Target, the transcriptional activator FtrA from Bacteroidota (possibly a single domain): MKNILFDISDPYKIDLESFMQKNYHFNVKLDRFAYLTGRSLATFKRDFEKIFGTAPRKWLLEKRLKEAHYLLKTGRRASDIYLDLGFENLSHFSFAFKKQYGLPPSMLSV

Starting binder, a 66-residue minibinder: SPPPTREQVVAIIELAKRRGVTPDDIAFLRDQLAQAEPRTKEGRERQYQEVYETAALFISRAEAAQ

Structure prediction before any mutation:
Amino acid sequence: MKNILFDISDPYKIDLESFMQKNYHFNVKLDRFAYLTGRSLATFKRDFEKIFGTAPRKWLLEKRLKEAHYLLKTGRRASDIYLDLGFENLSHFSFAFKKQYGLPPSMLSV
Amino acid sequence: SPPPTREQVVAIIELAKRRGVTPDDIAFLRDQLAQAEPRTKEGRERQYQEVYETAALFISRAEAAQ
């Protein structure tokens, strides 16, 4: 069971795992994700690392790129999907993708 | 259940405004709705769903604070 007990002294706190798995597509800074989940930035980073085992920026990038990898293998093109995943810039997306997977996105399109 | 239409997202953002959601949070919802426009159909539908749910969350918070 992934039900995380939240600090009941903050009634606006929400389940971070569920929220991030659903909302990683938002193109926002970390302090906005913290706010959306009812946390200060410091508390968000601490809770995030406890839950996911990694820093939020790293997790977000890897999550978005993992979905990109899947979509590209199904025949989608990078230019068609990078906005869907929360990247604002195709060149940055392509660079990050190559850094993580060792080849540019165009090499995965089937 | 089908994802909300753009019109339904606009409507819940207007409801949020009437329910006392802050101007900063209204601006956030509108910016995120605008980011749906250049996405693919599938991406737009997901973005509409995510913005709709976030608006509902903001309404719930605003009502709890009263």

The binder presents its second and third helices, and the loop between them, to a site in two parts. The helices cover a stretch of the target from K22 to L36, where F26, V28, Y35 and L36 offer hydrophobic surface beside charged K22 and R32. The loop and the start of helix 3 reach target R76, L83 and D84. Every structure and binding verdict here is computed, with no measurement behind it. Each mutant is built on, and compared with, the best sequence so far, the working design.

## Mutant 1: Q35L/T40N/R61E

Binder Q35 grazes target N27, T40 hydrogen-bonds to target D84, and R61 lies against target Y12 while bonding to the backbone of Y35 and L36. The variant behaves as a severely compromised binder in the prediction, with no reliable pose. Glutamate cannot donate hydrogen bonds to backbone carbonyls as arginine does, a plausible cause, though three mutations share the blame.

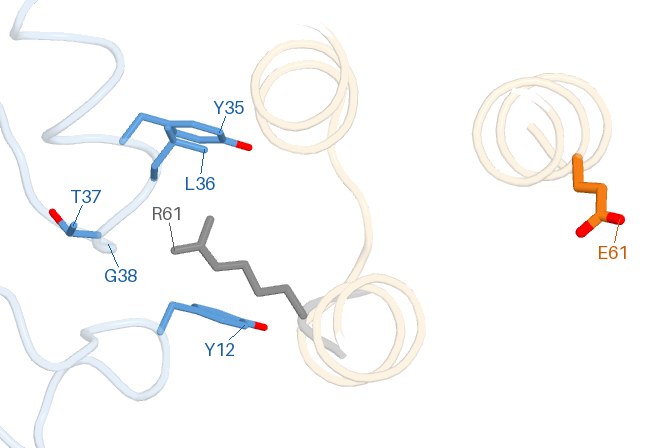
R61E (old side chain gray, new orange) overlaid on the earlier pose, with target Y12, Y35 and L36 in blue. Dashes in these pictures mark polar contacts in a single prediction; only those that persist from model to model count as bonds in the text.

## Mutant 2: P38D

P38, in the binder's loop, rests on target L83. With aspartate there, predicted recognition is far poorer, and no convincing complex forms. Proline probably supplies both loop rigidity and a nonpolar contact, whereas aspartate brings charge to a leucine, close to acidic target D84.

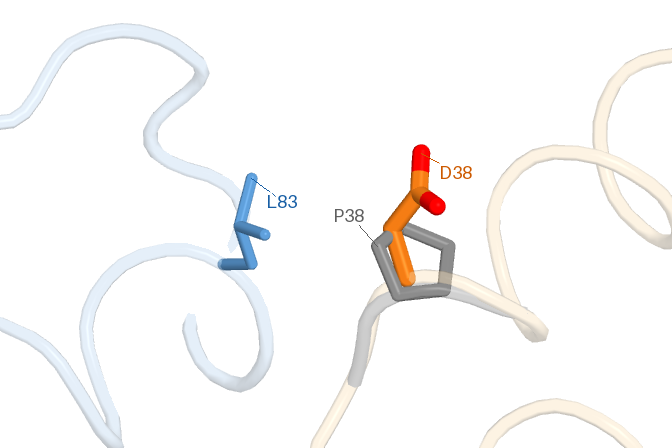
P38D overlaid on the earlier pose, beside target L83.

## Mutant 3: A65F

A65, near the end of binder helix 3, only brushes target Y12. A65F strongly disfavors predicted binding, leaving the pose uncertain. The ring may be too bulky here, but so slight a contact does little to explain the loss.

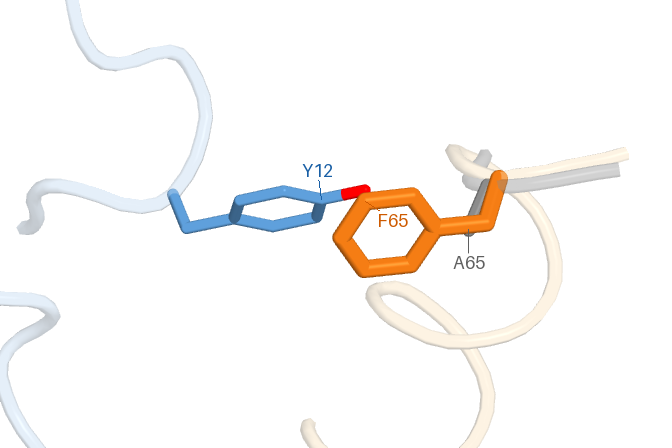
A65F overlaid on the earlier pose, beside target Y12.

## Mutant 4: F28Y/Q35R/T54I

F28, on binder helix 2, sits against target V28, R32 and L36. Binder Q35 skims target N27, and T54 skims target F26 and L36. The variant is modelled as a much weaker binder, without a dependable pose. A hydroxyl may be unwelcome in the largely nonpolar niche of F28, although either other mutation could contribute.

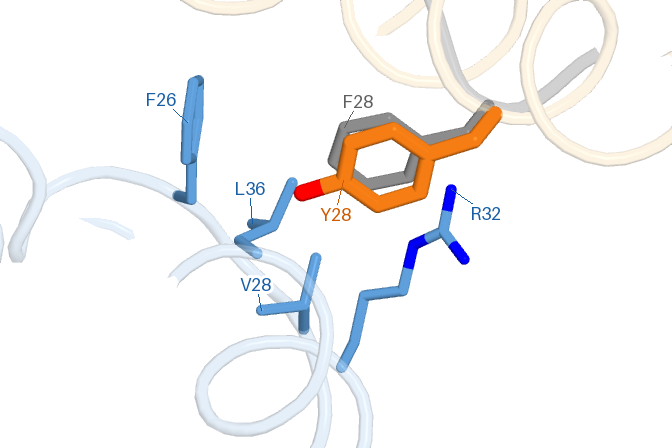
F28Y overlaid on the earlier pose, among target F26, V28, R32 and L36.

## Mutant 5: F28Y/E42Q/E50R

F28Y now comes with two mutations on binder helix 3, where E42 forms a salt bridge with target R76, and E50 bonds to target H25 and leans on F26. Computed recognition is far poorer, with no trustworthy placement. Glutamine gives up the ion pair and arginine brings positive charge near target K22, but neither effect can be separated from F28Y.

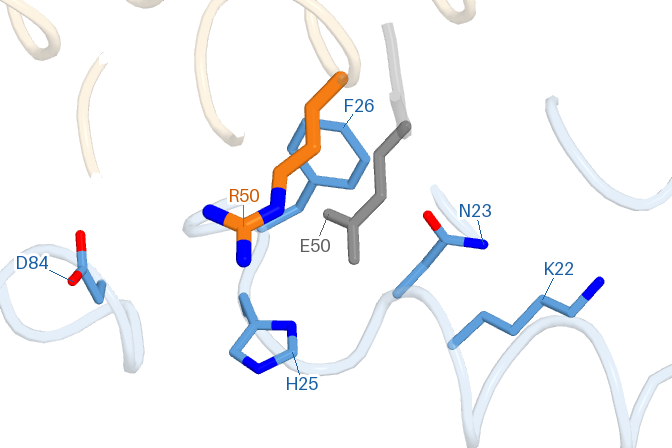
E50R with target K22, H25 and F26.

## Mutant 6: D25E/F28A

Binder D25 pairs with target R32 and hydrogen-bonds to target Y35, next to the patch that binder F28 covers. D25E/F28A heavily disfavors modelled binding, and the pose becomes unreliable. Glutamate keeps the charge at a longer reach, while alanine removes the whole ring, which I suspect costs more.

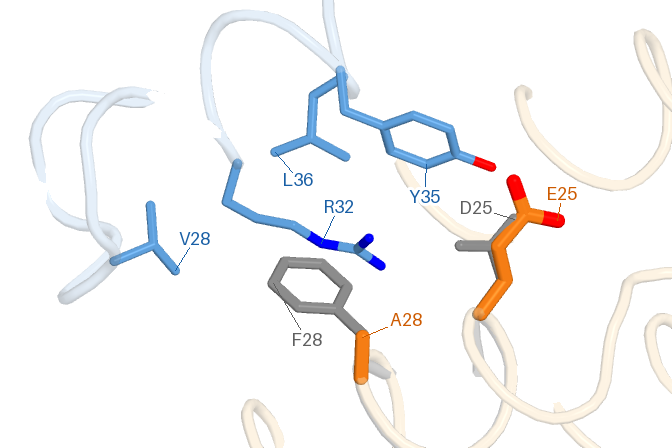
D25E/F28A overlaid on the earlier pose, with target V28, R32, Y35 and L36.

## Mutant 7: Q35L/E50Y

Binder Q35 is marginal to target N27, and E50 contacts target H25 and F26. The variant is predicted to be a greatly improved binder and becomes the working design. L35 remains peripheral, while Y50 gives up the H25 hydrogen bond and packs against target F26 and V28. A ring probably suits this hydrophobic surface better than a carboxylate, though the pair alone cannot assign credit.

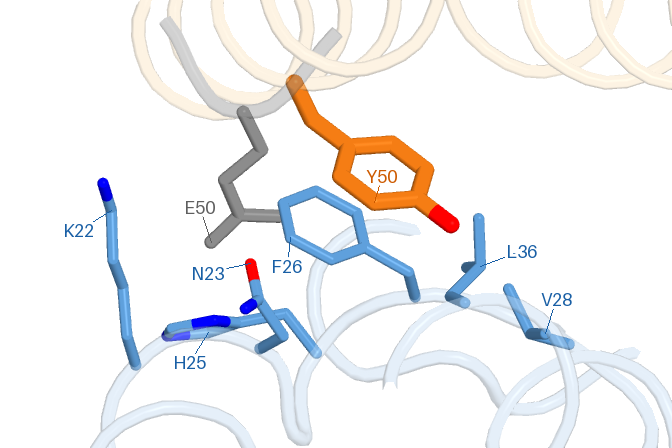
E50Y with target H25, F26 and V28.

## Mutant 8: Q32V/E42Q

Binder Q32 now hydrogen-bonds to the backbone of target N27, and E42 still pairs with target R76. Expected recognition falls far below the working design's, with no credible pose. Valine has no side-chain group for that bond and glutamine has no charge, so two polar anchors probably weaken together.

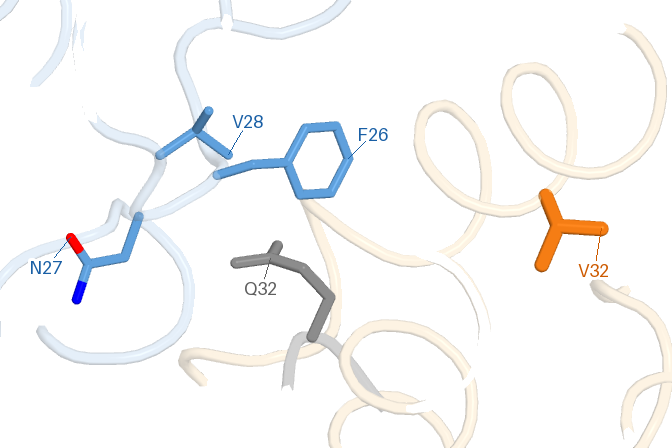
Q32V overlaid on the earlier pose, near target F26, N27 and V28.

## Mutant 9: D25N/T40S

Binder D25 engages target R32 and Y35, while T40 touches target D80 and bonds to D84 through backbone and side chain. The pair has an essentially neutral influence on predicted binding and is not kept. N25 hydrogen-bonds to both old partners, and S40 keeps both D84 bonds while shedding the packing. Hydrogen bonding seems to matter more here than the charge or the methyl group.

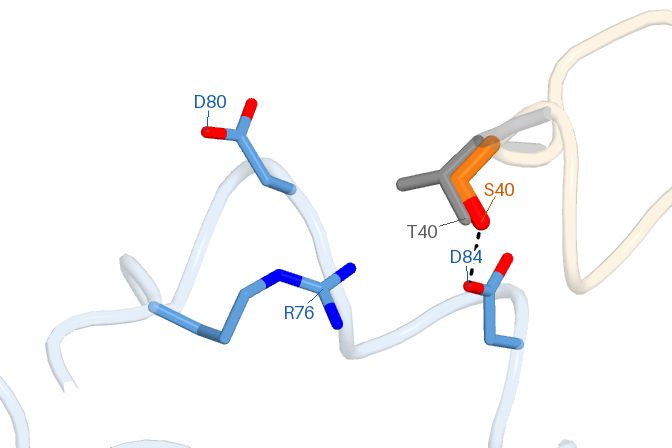
T40S with target R76, D80 and D84.

## Mutant 10: G43R/R61V

Binder G43 lies at the fringe of target D84, and R61 bonds to the backbone of target Y12, Y35 and L36. The variant is computed to be a badly compromised binder, lacking a settled pose. Valine cannot replace those bonds, and arginine may not fit in glycine's place.

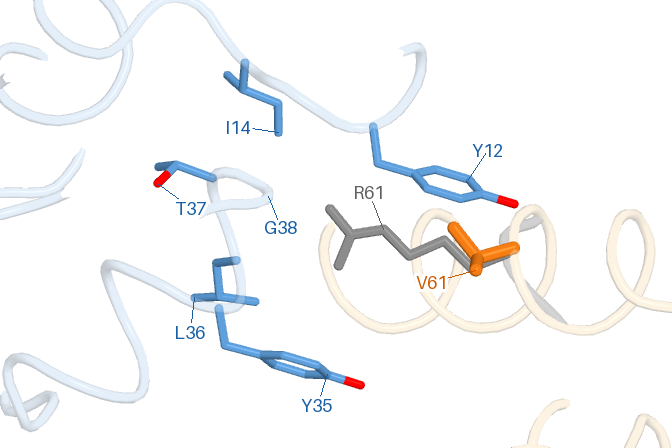
R61V overlaid on the earlier pose, with target Y12, Y35 and L36.

## Mutant 11: F28M/R46P

Binder F28 covers target V28, R32 and L36, and R46 rests on target H25 and F26. Predicted recognition is much poorer, and docking is uncertain. Proline is likely to distort helix 3, so this says little about methionine itself.

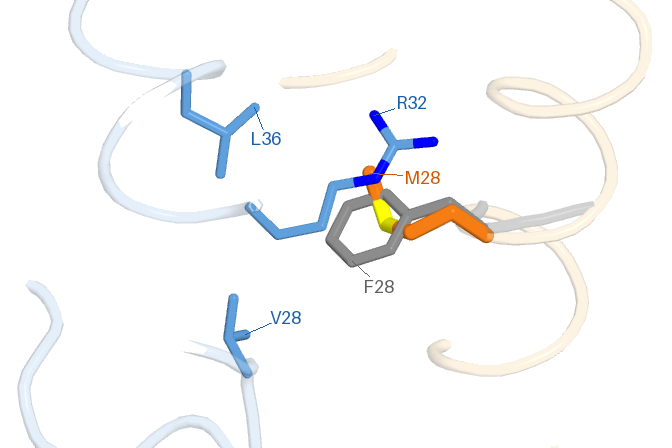
F28M overlaid on the earlier pose, with target V28, R32 and L36.

## Mutant 12: L35Q/T40S/E42K

Binder L35 grazes target N27, T40 holds target D84, and E42 pairs with target R76. The combination strongly disfavors computed binding. Q35 stays marginal, S40 retains only its side-chain bond to D84, and K42 finds no stable partner. Lysine facing arginine is the likeliest culprit, since attraction becomes repulsion.

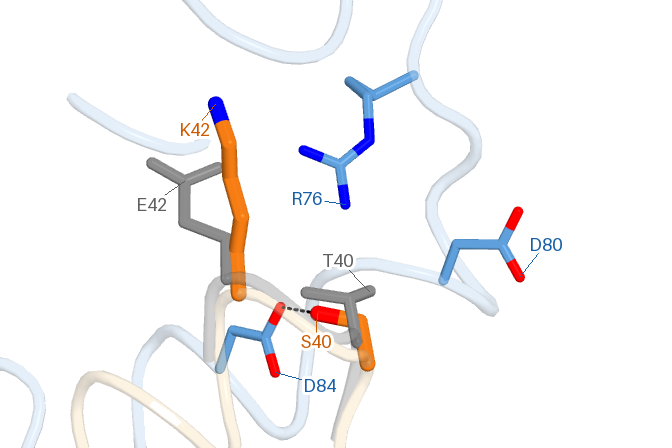
T40S and E42K with target R76, D80 and D84.

## Mutant 13: L35Q

This mutation alone restores the starting residue where binder L35 skims target N27. The variant is modelled as an improved binder and becomes the working design. Q35 makes the same faint contact, so the contacts do not explain the gain. The design now differs from the start only by E50Y, which therefore accounts for the advance in mutant 7.

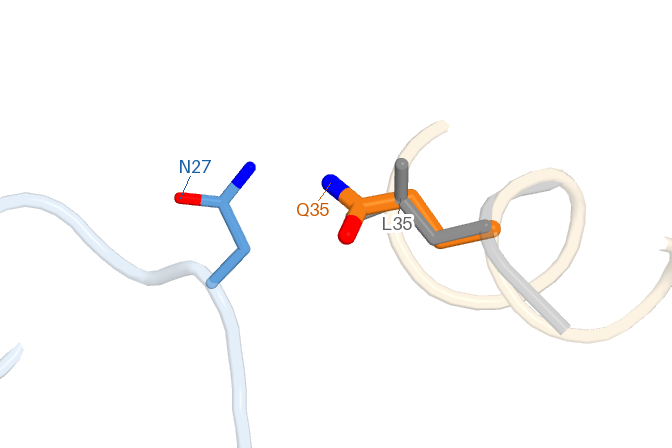
L35Q beside target N27.

## Mutant 14: I12A/T40S/Y50F

I12, on binder helix 1, makes no lasting target contact, T40 bonds to target D84, and Y50 lies on target F26 and V28. Predicted recognition improves, and all three mutations enter the working design. A12 stays out of the interface, S40 keeps both D84 bonds, and F50 adds target N23 and L36 to its partners. Losing the hydroxyl may let the ring settle further into the patch, though Y50F is not tested alone.

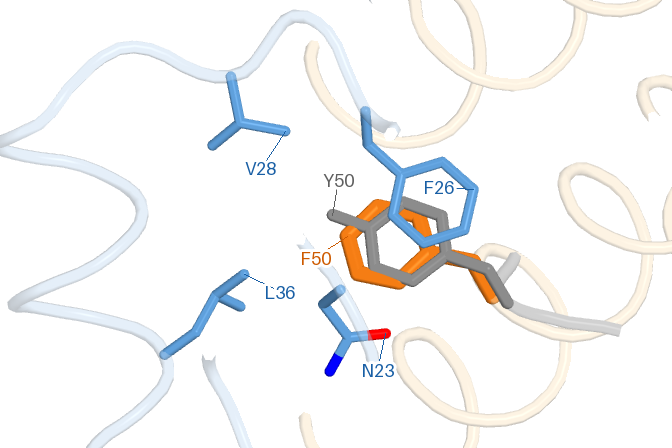
Y50F among target N23, F26, V28 and L36.

## Mutant 15: F28V/R61D

Binder F28 packs against target V28, R32 and L36, and R61 bonds to the backbone of target Y35 and L36. F28V/R61D sharply disfavors predicted binding. The valine scarcely reaches target R32, and D61 bonds to the Y35 side chain instead. Binder Q32 and L57 pick up packing on target V28 and Y35, respectively, but binder D24 loses its backbone bond to target R32, and D25 leaves Y35. Both replacements seem too short to hold the original arrangement.

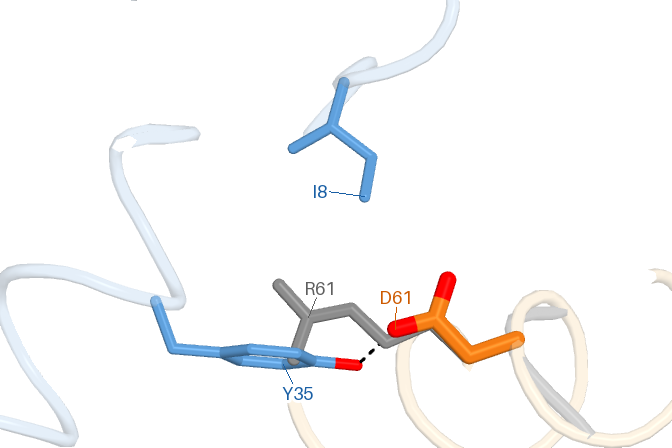
R61D with target I8 and Y35, the old binder overlaid on the new pose.

## Mutant 16: D24W/E42G/F50E

The backbone of binder D24 bonds to target R32, E42 pairs with target R76, and F50 fills the patch around target F26. The variant is expected to be a far weaker binder, with no well-defined pose. Removing the salt bridge and returning a carboxylate to the hydrophobic patch probably both hurt, while the tryptophan's part is unknown.

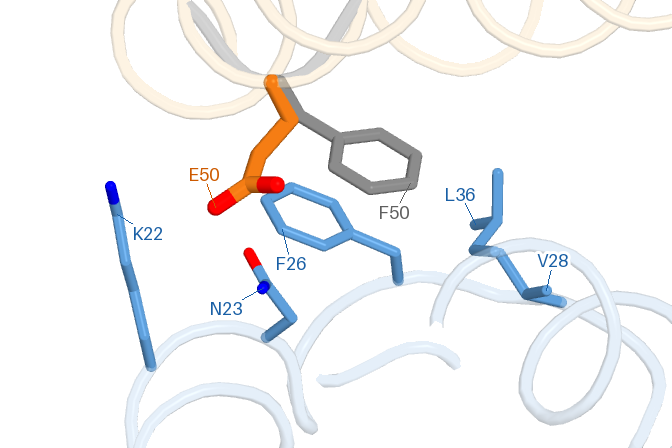
F50E overlaid on the earlier pose, among target N23, F26, V28 and L36.

## Mutant 17: D25L/R61F

Binder D25 bonds to target R32 and Y35, and R61 to the backbone of target Y35 and L36. Modelled recognition is poorer than in the working design. L25 packs against both old partners and F61 against Y35, but their polar bonds are gone. Binder D24 trades its backbone bond to R32 for a salt bridge, and F28 slips off target L36. Nonpolar contact apparently compensates only in part.

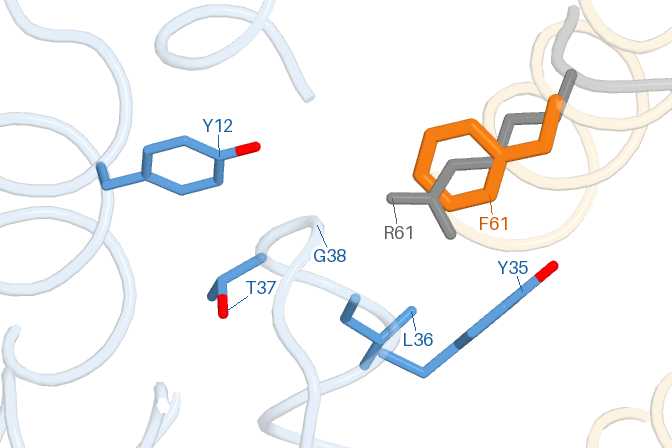
R61F with target Y12, Y35 and L36.

## What this target wants

The best design is mutant 14, which differs from the start by I12A/T40S/E50F and is predicted to bind far better, with a confidently modelled interface.

Final binder: SPPPTREQVVAAIELAKRRGVTPDDIAFLRDQLAQAEPRSKEGRERQYQFVYETAALFISRAEAAQ

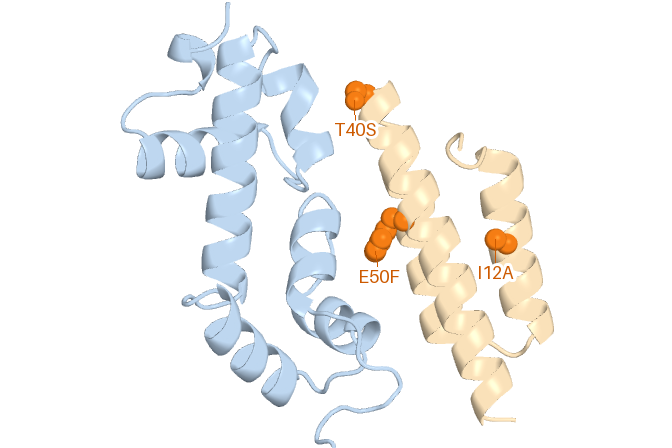
The final complex, with the target pale blue, the binder pale orange and side chains that differ from the start as orange spheres.

The predictions favor an aromatic center on the binder. The clearest case is position 50, where tyrosine or phenylalanine covers target F26 and V28. F28 lies alongside, and every mutant replacing it fares much worse, though always with other mutations present. F58 covers target Y35 and L36 but is untested.

Around that center, they favor polar partners on the binder: E42 for target R76, R61 for the backbone of target Y35 and L36, Q32 for the backbone of target N27, and aspartate or asparagine at 25 for target R32 and Y35. These preferences also rest on combined mutations. In the loop, they favor P38 against target L83 and serine or threonine at 40 for target D84. At the edge, glutamine at 35 does better than leucine.

The predictions argue against charge at binder position 50, aspartate at 38, phenylalanine at 65, losing the acid at 42, and trading the hydrogen bonds at 25 and 61 for hydrophobic contact.